How can a small helical protein grip a surface where oily side chains, charged groups and exposed backbone lie side by side? Covering nonpolar atoms releases water favorably, but a polar group stripped of water needs a new partner. This site on the target, a metalloendopeptidase, poses that problem across helices, loops and nearby strands.

The target sequence is: MEQHNDHRLREGYERLLERMQDGANELTWDNLQKDLDDAVAFEAELEEYTKDELALLRAWVERDLKDMRYYMADTGKQVASWLGIDIDGLSRRVAESLLSIADRSVVDRERFEDDLEAARADYCEGEMAAPGLMACVHCDAQVMLNEVSRLEPCHQCGHRYFYRFPNKIIET

The starting minibinder, 68 residues long, is: SKEFERIMQYLKKKIRAAVYREDIPELKRILEELQDTLDATKNEAEKMMLYVVMEFVQVVIFIFKRQQ

Predicted structure:
């Protein structure tokens, strides 16, 4: 049943996240990615989830880790400033972890590279597409997807093909 | 609101102290206080501030748990 499957997938997500919190490696962005791969490999050996389920769980955790990193590089720094948290007052290991995860120049470069790769994908009406800004190939009408969605014909001209804008981070 | 601002100044001091002490149990209690404040708040700008502060506390708890 769908409710049983939702509970099962939530449990899998939480187990992956907990295993990442228990990782022995230094807390850096690269090590978080390695720890996620290790956690998925461990769950695969337990044979409690299918390969498709593990791929989905991995994608969800990775997305949420990237969202955490993006948050800490901008908004999180503003909150820390408001709190009056001085990096000199933190333990050296915590300070180094924060700097490794939240380096704004590295995060901005990775967003740009991810956006360039997404722009190479061709999309068609009826396909599922991840959230983000797309445009009609025929008339360049913009389509904003706020969640994973099935593409509909262009609202302006009815054409069925779309592309993603390069460089485009959703701006507020 | 003046009541919101007083609550946030109180929580700001608690958060700062808990972060410097790496006090995970206290940070979890503060997260509950932030949730209670959020549930009682109707102003959208105040809700947004609470949301971003709550997210900060959640991320810091993740970092501190990894250091154990």
């Amino acid at each position: 049943m769908e409710q049983h499957n939702d509970h099962r997938l939530r449990e899998g997500y939480e187990r992956l996240l907990e295993r990442m919190q228990d990782g022995a490696n230094e807390l850096t962005w690269d090590n978080l990615q390695k720890d996620l791969d290790d956690a998925v490999a461990f769950e695969a050996e337990l044979e409690e989830y299918t390969k498709d389920e593990l791929a989905l769980l991995r994608a969800w955790v990775e997305r949420d880790l990237k969202d955490m990193r993006y948050y800490m590089a901008d908004t999180g720094k503003q909150v820390a400033s408001w709190l009056g948290i001085d990096i000199d007052g933190l333990s050296r290991r915590v300070a180094e972890s924060l700097l490794s995860i939240a380096d704004r120049s590295v995060v901005d470069r990775e967003r740009f590279e991810d956006d360039l790769e997404a722009a190479r994908a061709d999309y068609c009406e009826g396909e599922m597409a991840a959230p983000g800004l797309m445009a009609c190939v025929h008339c360049d009408a913009q389509v904003m997807l706020n969640e994973v969605s099935r593409l509909e014909p262009c609202h302006q001209c009815g054409h069925r093909y779309f592309y993603r804008f390069p460089n485009k981070i959703i701006e507020t | 609101s003046k009541e919101f601002e007083r609550i946030m100044q109180y929580l700001k001091k608690k958060i700062r102290a808990a972060v410097y002490r790496e006090d995970i149990p206290e940070l979890k209690r503060i997260l509950e206080e932030l949730q209670d404040t959020l549930d009682a708040t109707k102003n959208e700008a105040e809700k947004m501030m609470l949301y971003v502060v709550m997210e900060f506390v959640q991320v810091v708890i993740f970092i501190f748990k990894r250091q154990q």

All structures and binding outcomes here are computed, and none comes from an experiment. The binder meets the target mainly through its first and third helices. Each trial makes one or two changes to the template, meaning the best binder design so far.

## Trial 1: position 62

Does p.Phe62Lys leave the target bound more firmly than the template does? No, far less firmly, by prediction. In the binder's third helix, Phe62 rests against target Gln21, Leu32 and Met68. The variant cannot be placed reliably, so its contacts are unknown, but a charge probably suits this largely oily patch poorly. The template stays.

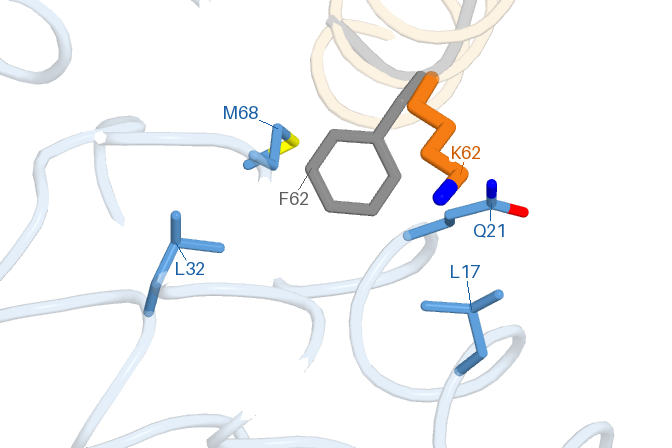
The p.Phe62Lys variant is laid onto the template's pose, with the old side chain gray, the new one orange, and target Leu17, Gln21, Leu32 and Met68 blue. Each close-up shows one of several predicted models, with close polar atoms joined by dashes; the text follows the consensus of the predictions, so the two can differ.

## Trial 2: position 63

Is p.Ile63Tyr harmful or helpful? Harmful, the prediction suggests. Ile63, in the binder's third helix, touches target Leu27 and Leu98. Tyrosine keeps Leu98 but trades Leu27 for target Met72, Ser97 and Ile101. Wider reach need not mean better fit, and a large, hydroxyl-bearing ring may sit awkwardly here. Isoleucine stays.

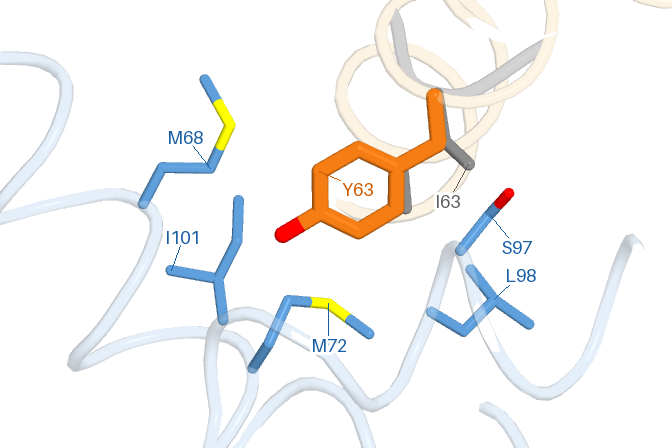
The change p.Ile63Tyr appears near target Met72, Ser97, Leu98 and Ile101, with the old binder laid onto the new pose.

## Trial 3: positions 49 and 63

Would ordering p.Met49Tyr with p.Ile63Thr give a better binder? No, a worse one is predicted. Early in the binder's third helix, residue 49 leaves target Trp82 for Ile169, and nearby binder Val52 loses target Thr75 and Val79. Binder Thr63 still meets target Leu27 and Leu98, but offers them a smaller, more polar surface. Either change could be responsible, and neither is kept.

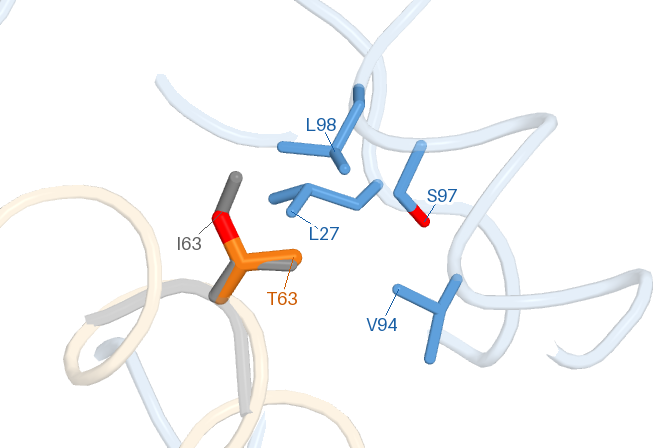
The change p.Ile63Thr appears near target Leu27, Val94, Ser97 and Leu98, with the old binder laid onto the new pose.

## Trial 4: position 66

In which direction does p.Arg66Met push predicted binding? Upward. Near the end of the binder's third helix, Arg66 forms a salt bridge with target Asp35 and hydrogen bonds to the backbone of target Met20, Gly23 and Asn25. Methionine gives these up and nestles among target Met20, Gln21, Leu27 and Leu32. Nonpolar packing plausibly outweighs bonds that require dehydrating a charge. Elsewhere, binder Tyr51 gains target Leu133 and Gln142. This variant becomes the template.

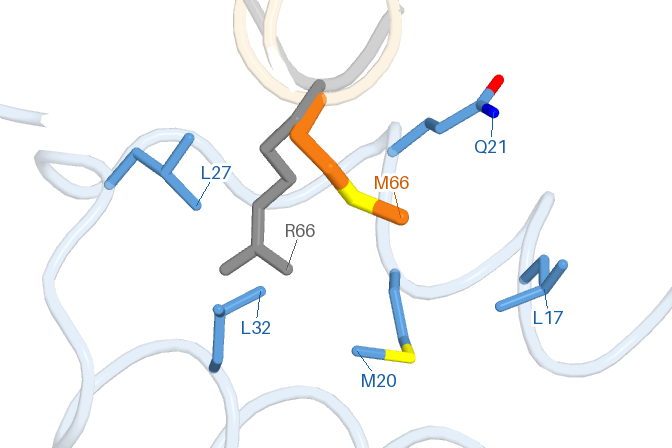
The change p.Arg66Met appears near target Met20, Gln21, Leu27 and Leu32, with the old binder laid onto the new pose.

## Trial 5: positions 20 and 51

Do p.Tyr20Glu and p.Tyr51Arg leave the target held more firmly? No, the modelled hold is much weaker. Binder Tyr20, in the first helix, covers target Ile85, Gly89 and Leu90 and bonds to the backbone of target Asp86. Glutamate makes only a hydrogen bond to target Ser91, which binder Glu22 loses. In the third helix, arginine abandons the contacts of binder Tyr51 with target Leu133 and Gln142. Losing either ring could explain the drop, so both tyrosines stay.

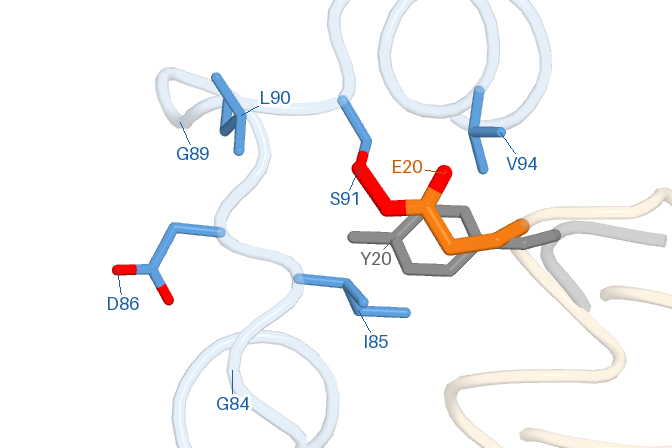
The change p.Tyr20Glu is shown with target Ile85, Asp86, Gly89, Leu90 and Ser91.

## Trial 6: position 67

Is p.Gln67Leu harmful or helpful? Helpful, as computed. At the tip of the binder's third helix, Gln67 lies against target Leu27, Arg93 and Val94. Leucine keeps these neighbors and the bond from its own backbone to Arg93, while shedding glutamine's bonds to target Ser97 and the Arg93 backbone. Those bonds may barely repay the water they displace, making a nonpolar group the better choice. The change joins the template.

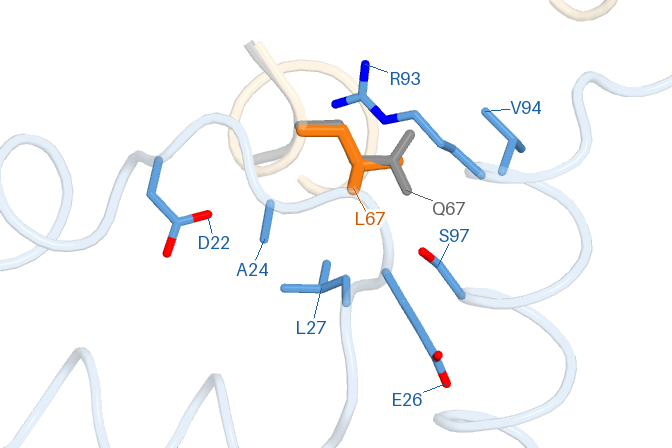
The change p.Gln67Leu is shown with target Leu27, Arg93, Val94 and Ser97.

## Trial 7: positions 12 and 62

Would p.Lys12Tyr with p.Phe62Trp make a better binder? No, a far worse one is expected. Binder Lys12, in the first helix, lies along target Trp82 and Leu83 and hydrogen bonds to the Trp82 backbone, whereas tyrosine retains only Leu83. Binder Trp62 meets target Leu32, Leu65 and Met68, just as phenylalanine does. The lost bond and the bulkier ring may both matter, and the pair is discarded.

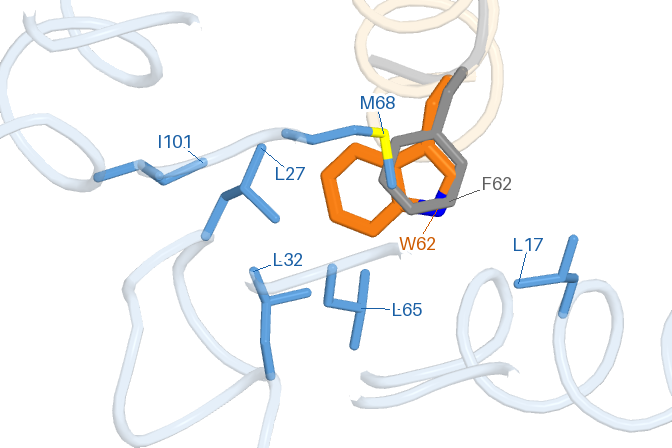
The change p.Phe62Trp is shown with target Leu17, Leu27, Leu32, Leu65, Met68 and Ile101.

## Trial 8: positions 55 and 60

Which way do p.Glu55Gln and p.Val60Met push binding? Upward, according to the prediction. Both sit in the binder's third helix. Residue 55 loses its charge while staying against target Tyr71. Binder Val60 has no lasting partner, and the longer methionine only grazes target Met72 and Val94. These modest differences do not clearly explain the gain or show which change supplies it. Both are carried forward.

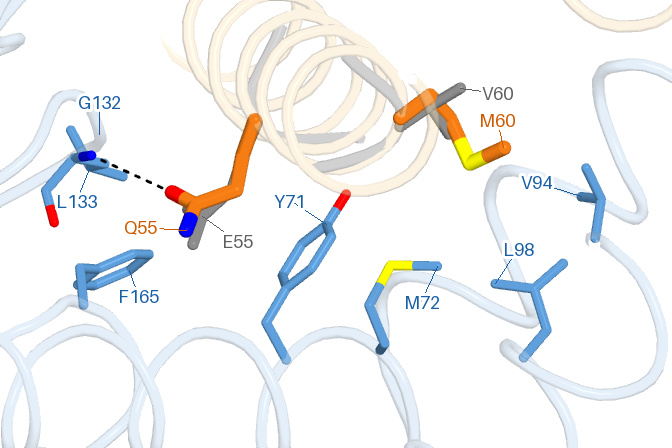
The changes p.Glu55Gln and p.Val60Met are shown with target Tyr71, Met72, Val94 and Leu133.

## Trial 9: position 49

Is the target bound more firmly after p.Met49Ile? No, about as firmly, by prediction. Binder Met49 touches target Trp82, but isoleucine finds no regular partner, and binder Val53 also loses that ring. These contacts seem to contribute little. The template keeps methionine.

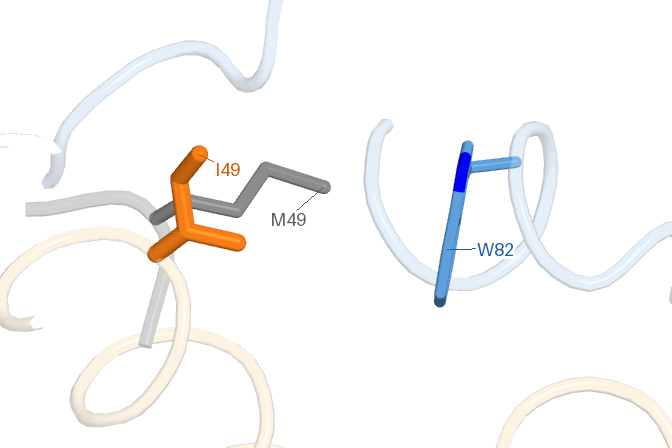
The change p.Met49Ile is shown with target Trp82.

## Trial 10: position 62

Is p.Phe62Trp alone harmful or helpful? Harmful to predicted binding. Either ring contacts target Leu32, Leu65 and Met68, so the partners do not explain the loss, though tryptophan may be too bulky. The drop is smaller than in trial 7, hinting that p.Lys12Tyr adds harm there, although the templates differ. Binder Phe62 stays.

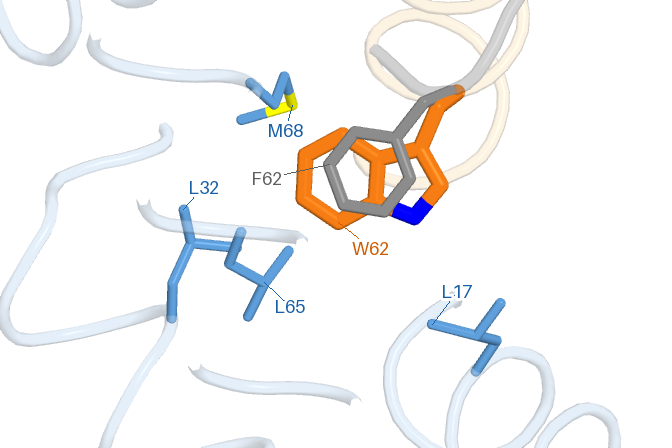
The change p.Phe62Trp is shown with target Leu17, Leu32, Leu65 and Met68.

## Trial 11: positions 52 and 60

Would ordering p.Val52Asn with p.Val60Met's methionine further changed, as p.Met60Trp, give a better binder? No, a worse one is predicted. In the binder's third helix, polar Asn52 keeps the backbone bond to target Tyr71 but loses valine's packing against target Thr75 and Val79. Binder Trp60 reaches target Val94 and Leu98, while binder Phe56 no longer packs against target Tyr71 and Met72. Lost nonpolar contact, crowding or both may be responsible. Neither change is kept.

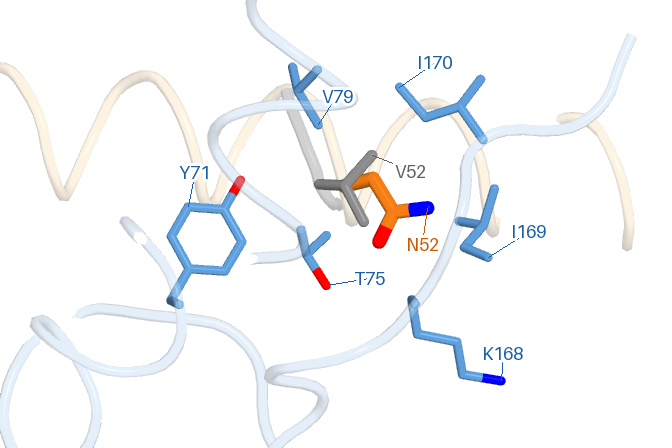
The change p.Val52Asn is shown with target Tyr71, Thr75 and Val79.

## Trial 12: position 58

In which direction does p.Gln58Asn push binding? Nowhere, as the prediction stays about level. Binder Gln58, midway along the third helix, touches target Pro131, while the shorter asparagine makes no persistent contact. This touch therefore seems dispensable. The template is unchanged.

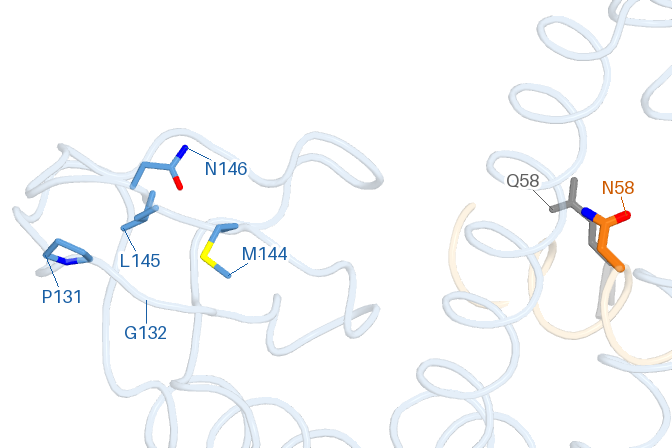
The change p.Gln58Asn is shown with target Pro131, Gly132 and Met144.

## Trial 13: position 63

Does p.Ile63His tighten the hold on the target? No, the computed hold is far looser. Histidine keeps target Leu98 and hydrogen bonds to target Ser97, but loses Leu27, and neighboring binder Phe62 loses target Leu32. Alongside the tyrosine and threonine variants, this suggests that the spot prefers a purely aliphatic side chain, even when a hydrogen bond is available. Isoleucine stays.

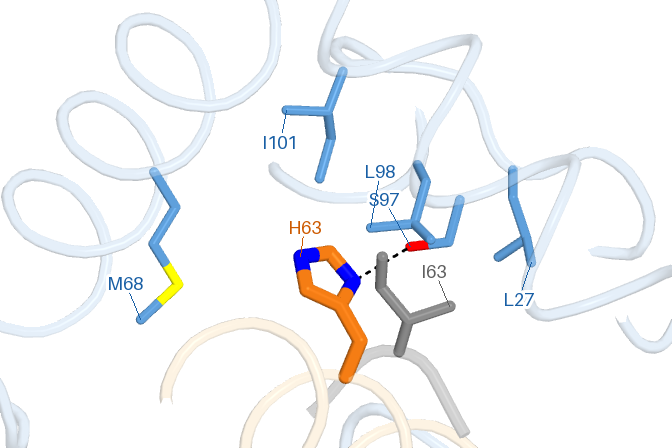
The change p.Ile63His is shown with target Leu27, Ser97, Leu98 and Ile101.

## Trial 14: positions 12 and 56

Are p.Lys12Ala and p.Phe56Val together harmful or helpful? Very harmful, the prediction indicates. Binder Phe56 sits among target Tyr71, Met72, Gly76, Val79, Ala80, Leu83 and Ile85, of which valine reaches only Tyr71 and Val79. Binder Ala12 still touches target Trp82 but loses the bond to its backbone and the contact with target Leu83. An underfilled pocket is a likely cost, though the two effects cannot be separated. Both changes are dropped.

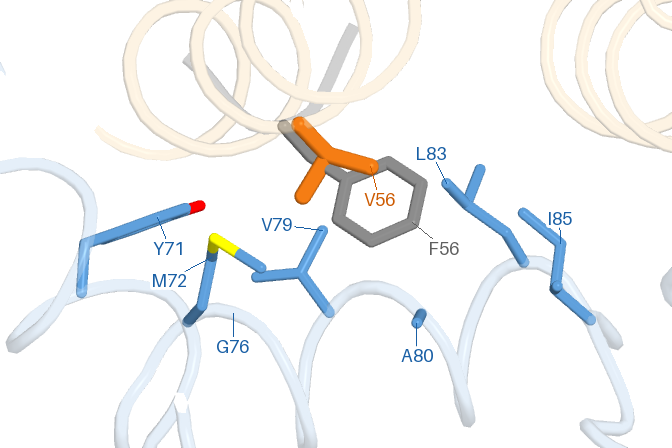
The change p.Phe56Val is shown with target Tyr71, Met72, Val79, Leu83 and Ile85.

## Trial 15: position 58

Would p.Gln58His give a better binder? No, a roughly equivalent one is expected. Histidine leans on target Pro131 as glutamine does, and binder Met60 gains target Leu98 without evident benefit. Position 58 appears tolerant of different polar shapes. The template keeps glutamine.

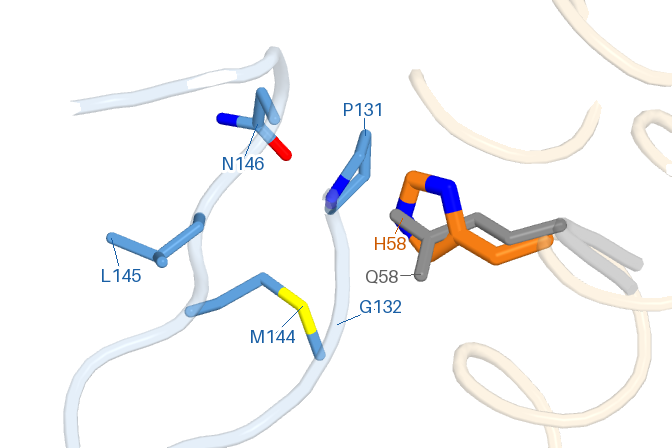
The change p.Gln58His is shown with target Pro131, Gly132 and Met144.

## Trial 16: position 49

Which way does p.Met49Leu move predicted binding? Neither way to speak of. Like isoleucine, leucine gives up methionine's contact with target Trp82, again suggesting that binder position 49 bears little load. Methionine stays.

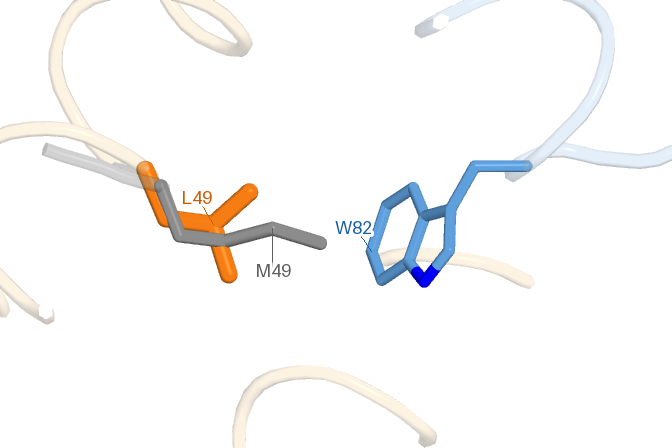
The change p.Met49Leu is shown with target Trp82.

## Trial 17: position 15

Does p.Ile15Trp leave the target bound more firmly? No, much less firmly, as modelled. In the binder's first helix, either residue touches target Leu83. With tryptophan, however, binder Val52 loses target Thr75 and Val79, and binder Val53 picks up Val79. The large ring may disturb how the binder's helices sit against the target. The change is rejected.

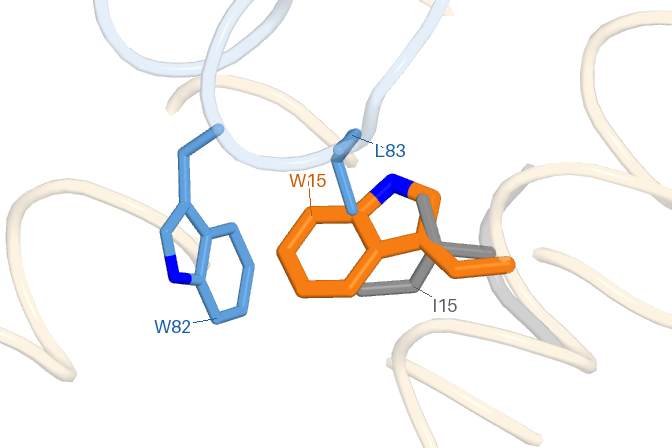
The change p.Ile15Trp is shown with target Trp82 and Leu83.

## Trial 18: position 12

Is p.Lys12Arg harmful or helpful? Neither, by prediction. Arginine reproduces lysine's packing against target Trp82 and Leu83 and its bond to the Trp82 backbone. Both have a long stalk ending in a positively charged hydrogen bond donor, which probably makes them interchangeable here. The template keeps lysine.

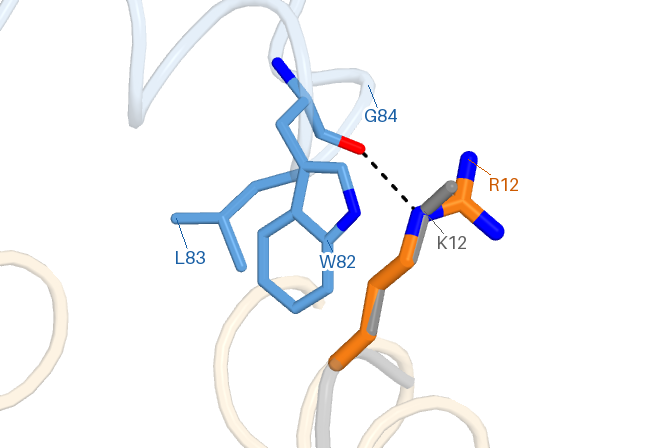
The change p.Lys12Arg is shown with target Trp82, Leu83 and Gly84.

## The resulting design

The best design overall comes from trial 8 and carries p.Glu55Gln, p.Val60Met, p.Arg66Met and p.Gln67Leu. It is predicted to bind far better than the start, with a confidently modelled interface.

Its sequence is: SKEFERIMQYLKKKIRAAVYREDIPELKRILEELQDTLDATKNEAEKMMLYVVMQFVQVMIFIFKMLQ

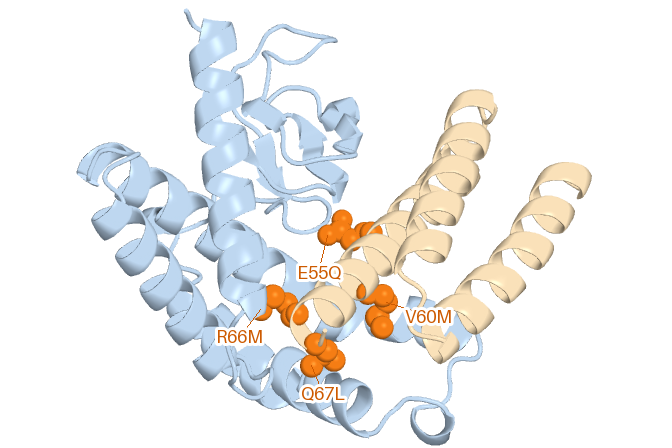
The whole final complex shows the target in pale blue, the binder in pale orange, and side chains that differ from the start as orange spheres.

## What this target wants

The predictions favor a largely nonpolar face on the binder's third helix. Single changes give the clearest evidence, supporting phenylalanine at 62, aliphatic isoleucine at 63, methionine at 66 and leucine at 67. Together these cover a patch that includes target Met20, Leu27, Leu32, Met68, Val94 and Leu98.

With less certainty, paired changes favor a binder with pocket-filling Phe56, small nonpolar Val52, aromatic Tyr20 and Tyr51, and Gln55 together with Met60. Facing target Trp82 and Leu83, the binder's first helix fares best with compact Ile15 and a long donor, lysine or arginine, at 12. Binder positions 49 and 58 tolerate the conservative changes tried.

In the binder, the predictions disfavor a charge at 62, polar groups at 63, and tryptophan at 15 or 62. On the target's oily patch, they prefer a nonpolar side chain of fitting size to extra bulk or an extra hydrogen bond.